Q: The target is a bacterial methylthioribose-1-phosphate isomerase.

Target sequence: MILGGDRVAANGDVANKLGTFALSVICKAYGVPFYSVVPVSTIDFSINDGSAIPIEEREAEEVTHVQGVQVAPSGMQVYNPAFDVTPHQNITGIITEKGIMYPPFKENIERIRNGETL

Starting minibinder: GSDGIIKIIEILDGAGAAKLVAKLAFTYNYEEDPEKKREKLEKVLEEFKKDHPDLYDEAMAALDKYFEENQ

A: Every structure and outcome here comes from computational prediction, with no assay behind it.

Q: With the starting binder as the template, what do the replacements G1S and D3E do?

A: Predicted affinity is essentially unchanged. Both positions lie at the binder's N-terminal end, and neither keeps a steady contact with the target before or after. The template stays as it is.

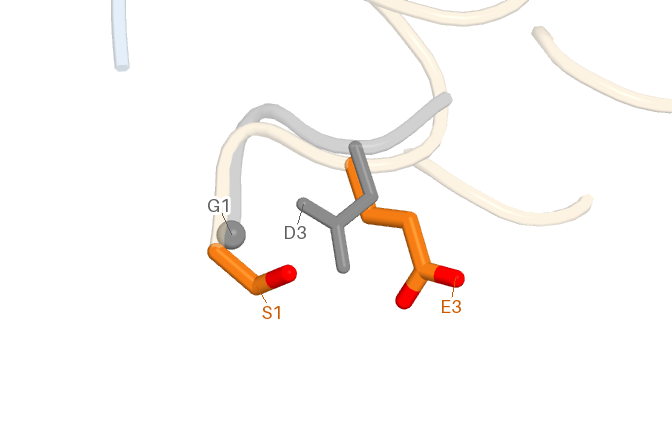
G1S and D3E, with old side chains in gray and new ones in orange; target residues, blue in these close-ups, are too distant to appear here. In every panel, a dashed line is a polar contact in that particular model; the text counts only contacts that most of the models share.

Q: What about I6V with K7L, in the first helix?

A: This design scores below the template. Binder I6 rests against target I2, P33 and Y35, while K7 has no lasting contact. The new design cannot be placed reliably on the target, so the loss cannot be traced to either replacement. Both are dropped.

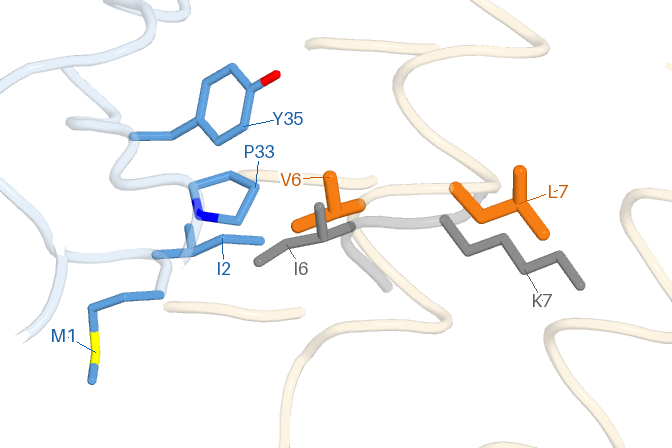
I6V and K7L, with target M1, I2, P33 and Y35.

Q: And I9V together with Y28H?

A: The predicted effect is negative, and the template stands. I9, in the binder's first helix, packs against target I95, and Y28, in the second, against target I2. Smaller side chains might cover these hydrophobic residues less well, but the new binding position is too uncertain to confirm that.

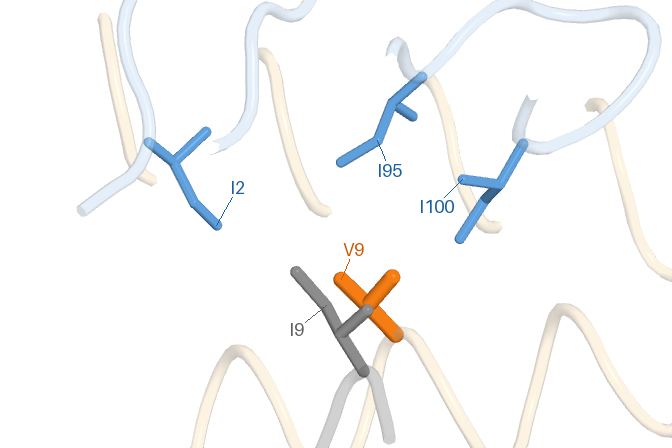
The I9V replacement, with target I2, I95 and I100.

Q: How does N29V, in the second helix, fare?

A: Predicted affinity rises sharply. Binder N29 only grazes target I2, L3, G4 and V37, whereas valine settles against I2, L3 and V37. These are hydrophobic strand residues, which probably suit a compact nonpolar side chain better than an amide that needs hydrogen-bond partners. Binder S2 also gains packing against target I2, and binder Y30 against target V37. This design becomes the template.

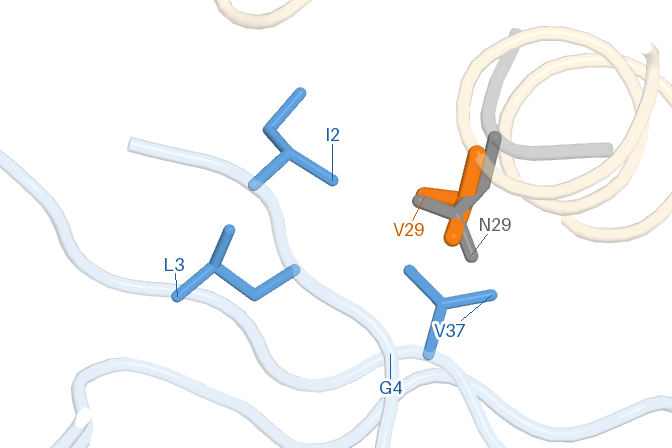
N29V, with target I2, L3, G4 and V37.

Q: What does I6V do by itself on this template?

A: It scores about level and is not kept. The shorter valine still reaches target I2 and P33 but loses Y35, at no apparent cost. The earlier loss with I6V and K7L could therefore reflect K7L, or a starting design less tolerant of change.

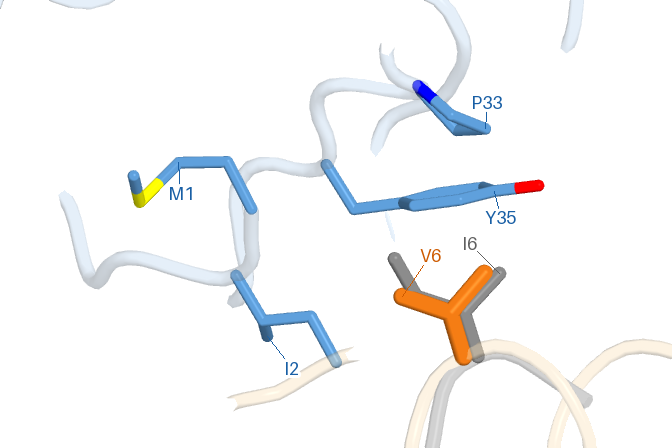
I6V, with target M1, I2, P33 and Y35.

Q: What happens with S2F, in the binder's N-terminal loop?

A: It underperforms in silico and is set aside. Binder S2 hydrogen-bonds to the backbone of target M1 and packs against I2. Phenylalanine has neither interaction and merely brushes target P33, so a large ring seems a poor substitute for a small polar side chain here.

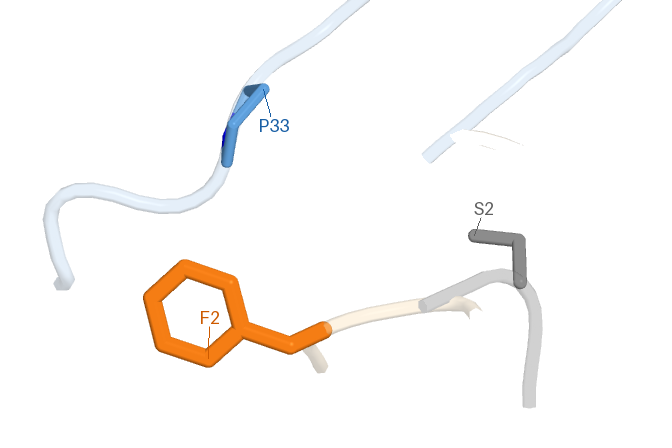
S2F, with target P33 and the old binder laid onto the new pose.

Q: And Y30M, in the second helix?

A: This replacement is expected to reduce affinity greatly. Binder Y30 both packs against target V37 and hydrogen-bonds to its backbone. Methionine has no ring or hydroxyl and holds no steady contact, which suggests that hydrophobicity alone is not enough. The template keeps Y30.

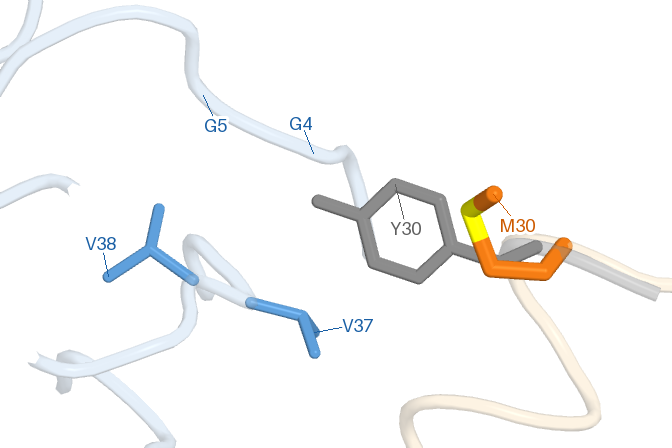
Y30M, with target G4, G5, V37 and V38.

Q: What does V29K do?

A: Predicted affinity falls steeply, so V29 stays. Lysine still lies against target L3 and V37, but it loses I2 and brings its positive charge near target K17. Binder Y30 also stops packing against V37. Charge repulsion and poorer packing probably both contribute.

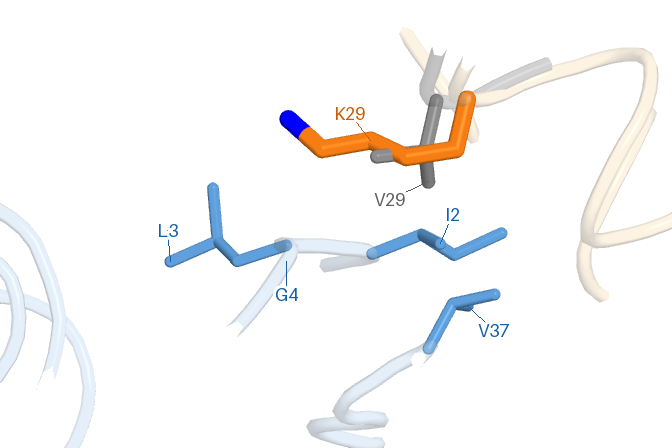
V29K, with target I2, L3, G4 and V37.

Q: How about D13W, in the first helix?

A: It scores far below the template and is discarded. Binder D13 packs against target I100 and hydrogen-bonds to Y102. Tryptophan contacts target G99 and I100, and binder A22 gains packing against target E97, but the hydrogen bond is gone. The added contact evidently does not make up for that loss or for the difficulty of fitting a bulky ring.

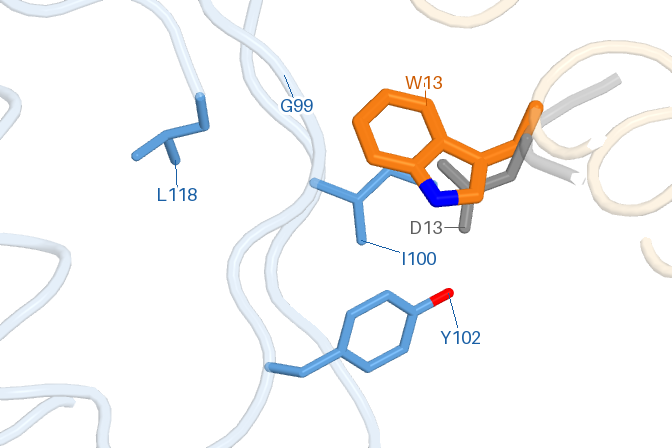
D13W, with target G99, I100, Y102 and L118.

Q: What comes of pairing F26L with Y30W?

A: The predicted effect is strongly negative, and neither is kept. In the template, binder F26 spreads across target V37, V38, P39 and T96, while Y30 holds V37. Leucine gives up a broad ring and tryptophan gives up a hydroxyl. Either might matter, but no dependable arrangement of the complex emerges to tell them apart.

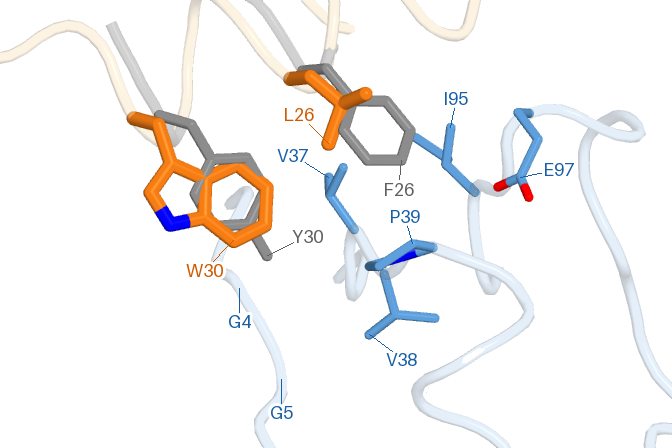
F26L and Y30W, with target G4, G5, V37, V38, P39, I95 and E97.

Q: And I6L with A25P?

A: This design underperforms badly in silico, leaving the template unchanged. Binder I6 contacts target I2, P33 and Y35, and A25 sits against target V37 and I95. Proline lacks the backbone NH that a helix needs, so it may distort the second helix. That is only an inference, since leucine arrives with it and the new placement is unreliable.

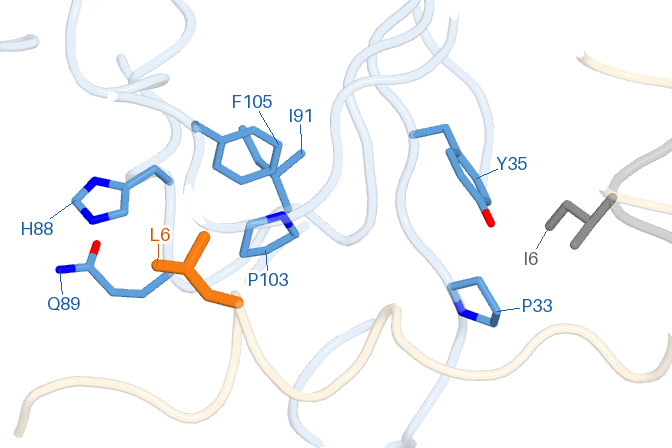
I6L, with the variant laid onto the earlier design's pose, beside target P33, Y35, H88, Q89, I91, P103 and F105.

Q: What about A25W and V29W together?

A: Predicted affinity drops by a wide margin, and the pair is rejected. Binder A25 and V29 sit a helical turn apart, and both press against target V37. Two tryptophans may be too bulky for this spot, though the prediction settles on no clear binding position that could show it.

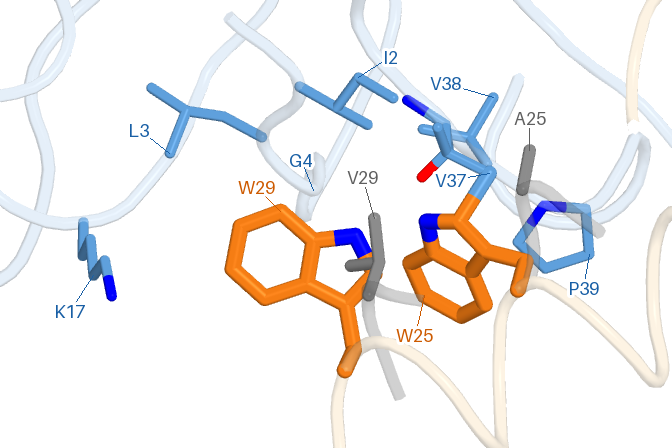
A25W and V29W, with target I2, L3, G4, K17, V37, V38 and P39.

Q: How does A25Y with F26W compare?

A: It scores far below the template and is not adopted. Binder Y25 keeps alanine's contacts with target V37 and I95, adds V38, T96 and E97, and hydrogen-bonds to the V38 backbone. Binder W26 retains only P39 of phenylalanine's partners and picks up E97.

The whole binder shifts. Its I9 now meets target I100, and its E10 hydrogen-bonds to target Y102. However, binder S2 loses its bond to target M1, I5 leaves target I2, and D13 leaves target I100. The larger rings appear to gain local contacts at the expense of the overall fit.

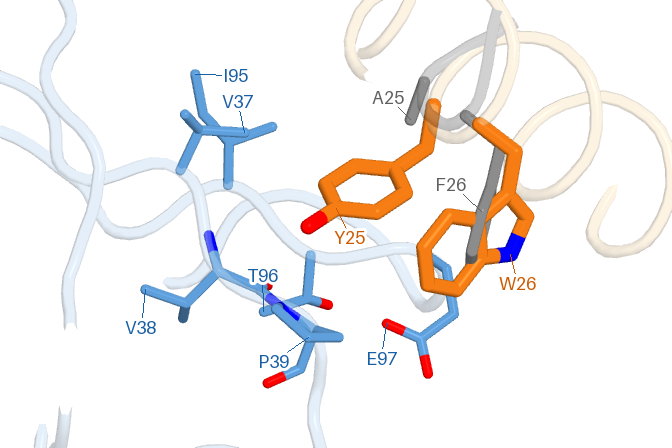
A25Y and F26W, with target V37, V38, P39, I95, T96 and E97 and the old binder laid onto the new pose.

Q: What is the effect of S2A?

A: It is expected to reduce affinity, so serine stays. Alanine still packs against target I2, but the hydrogen bond to the M1 backbone disappears. Phenylalanine loses the same bond, so the two results together point to serine's hydroxyl as the useful feature.

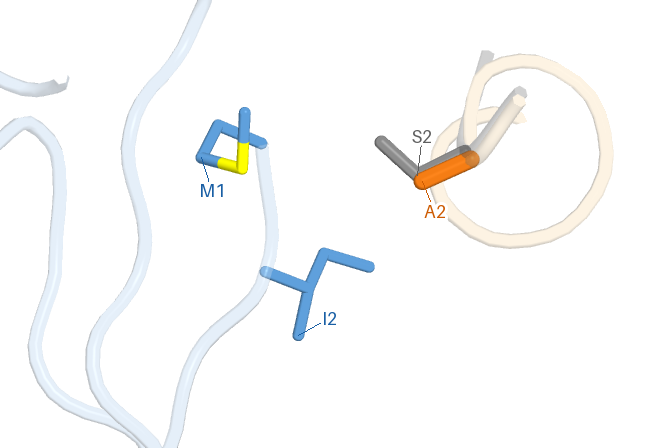
S2A, with target M1 and I2.

Q: And F26Y combined with Y30D?

A: The pair underperforms in silico and is not carried forward. Binder Y26 keeps target V37, V38 and P39, loses T96, and adds a hydrogen bond to the V38 backbone. D30 makes no steady contact. Elsewhere, binder A22 gains target E97, while binder D13 loses its bond to target Y102. Losing Y30 is a plausible cause, given the methionine result, but the effect of F26Y alone is unknown.

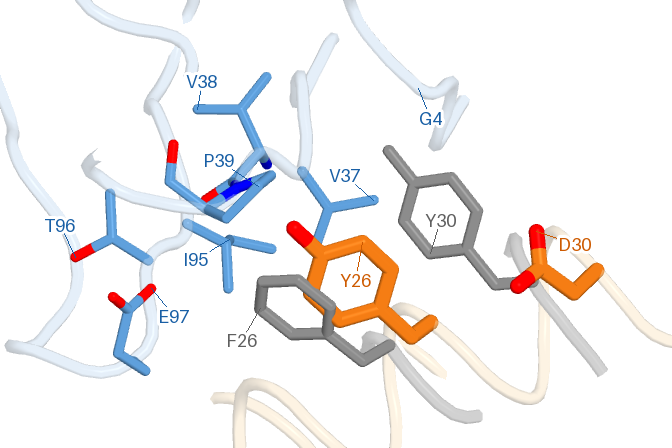
F26Y and Y30D, with target G4, V37, V38, P39, I95, T96 and E97.

Q: What does E10M do, in the first helix?

A: The predicted effect is neutral, and the template is retained. Binder E10 has no steady partner, whereas methionine packs against target Y35. Meanwhile, binder D13 loses its hydrogen bond to target Y102, so the gain and the loss may cancel.

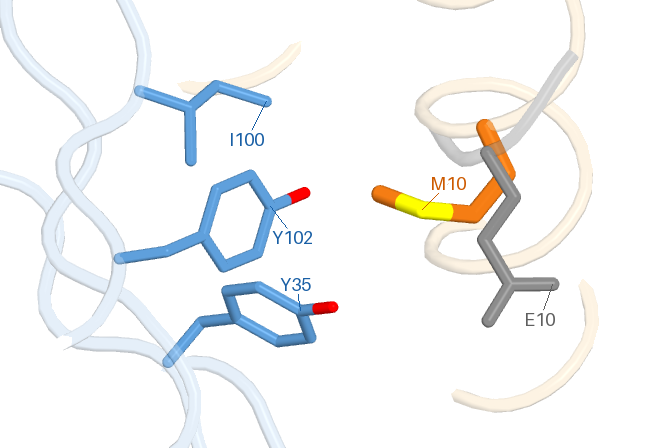
E10M, with target Y35, I100 and Y102.

Q: How does I6V with E10Q fare?

A: It outperforms the template in silico and replaces it. Binder V6 contacts target I2, P33 and Y35, just as isoleucine does. Q10 only skims P33 and Y35, and binder I9 gains packing against target I2. Since I6V alone is neutral on the same template, glutamine seems to contribute, either by itself or together with valine. Removing the charge is not a sufficient explanation, because E10M does that too, and these modest contact changes leave the cause unclear.

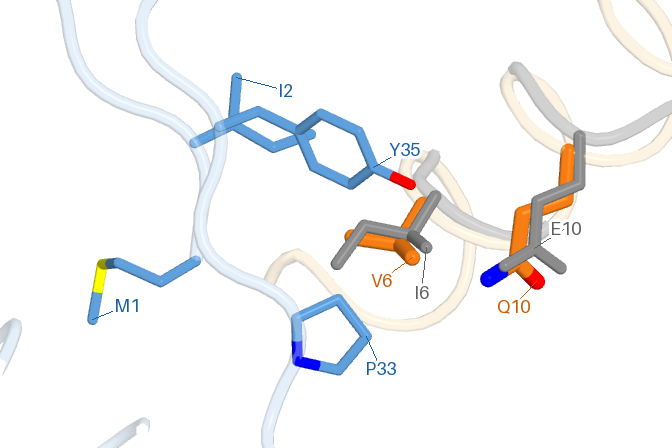
I6V and E10Q, with target M1, I2, P33 and Y35.

Q: Which design is best overall?

A: The one carrying I6V, E10Q and N29V. It scores far above the starting binder, and its interface is predicted with confidence.

Final sequence: GSDGIVKIIQILDGAGAAKLVAKLAFTYVYEEDPEKKREKLEKVLEEFKKDHPDLYDEAMAALDKYFEENQ

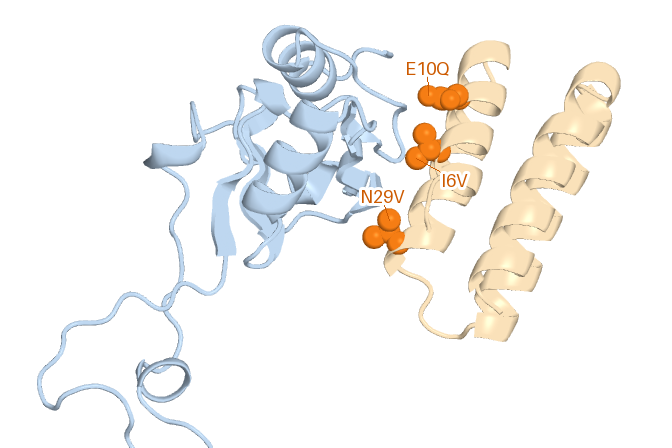
The final complex, with the target in pale blue, the binder in pale orange and the side chains that differ from the start as orange spheres.

Q: What does this target want from a binder?

A: The predictions favor close-fitting nonpolar side chains over the target's strand residues I2, L3, Y35, V37 and I95. The binder's first helix supplies I5, V6 and I9, and the second supplies V21, A25, F26, Y28 and V29. Position 29 gives the clearest lesson, with valine far ahead of asparagine and lysine. Small A25 beside aromatic F26 is the favored arrangement, although those positions change only in paired replacements. Position 6 accepts isoleucine or valine once V29 is present, and valine there does best alongside Q10.

The predictions also favor hydrogen bonds around that core: binder S2 to the backbone of target M1, binder Y30 to the backbone of target V37, and binder D13 to target Y102. They argue against replacing those side chains with nonpolar ones, placing a positive charge at position 29 near target K17, and, less certainly, putting proline or large rings at position 25.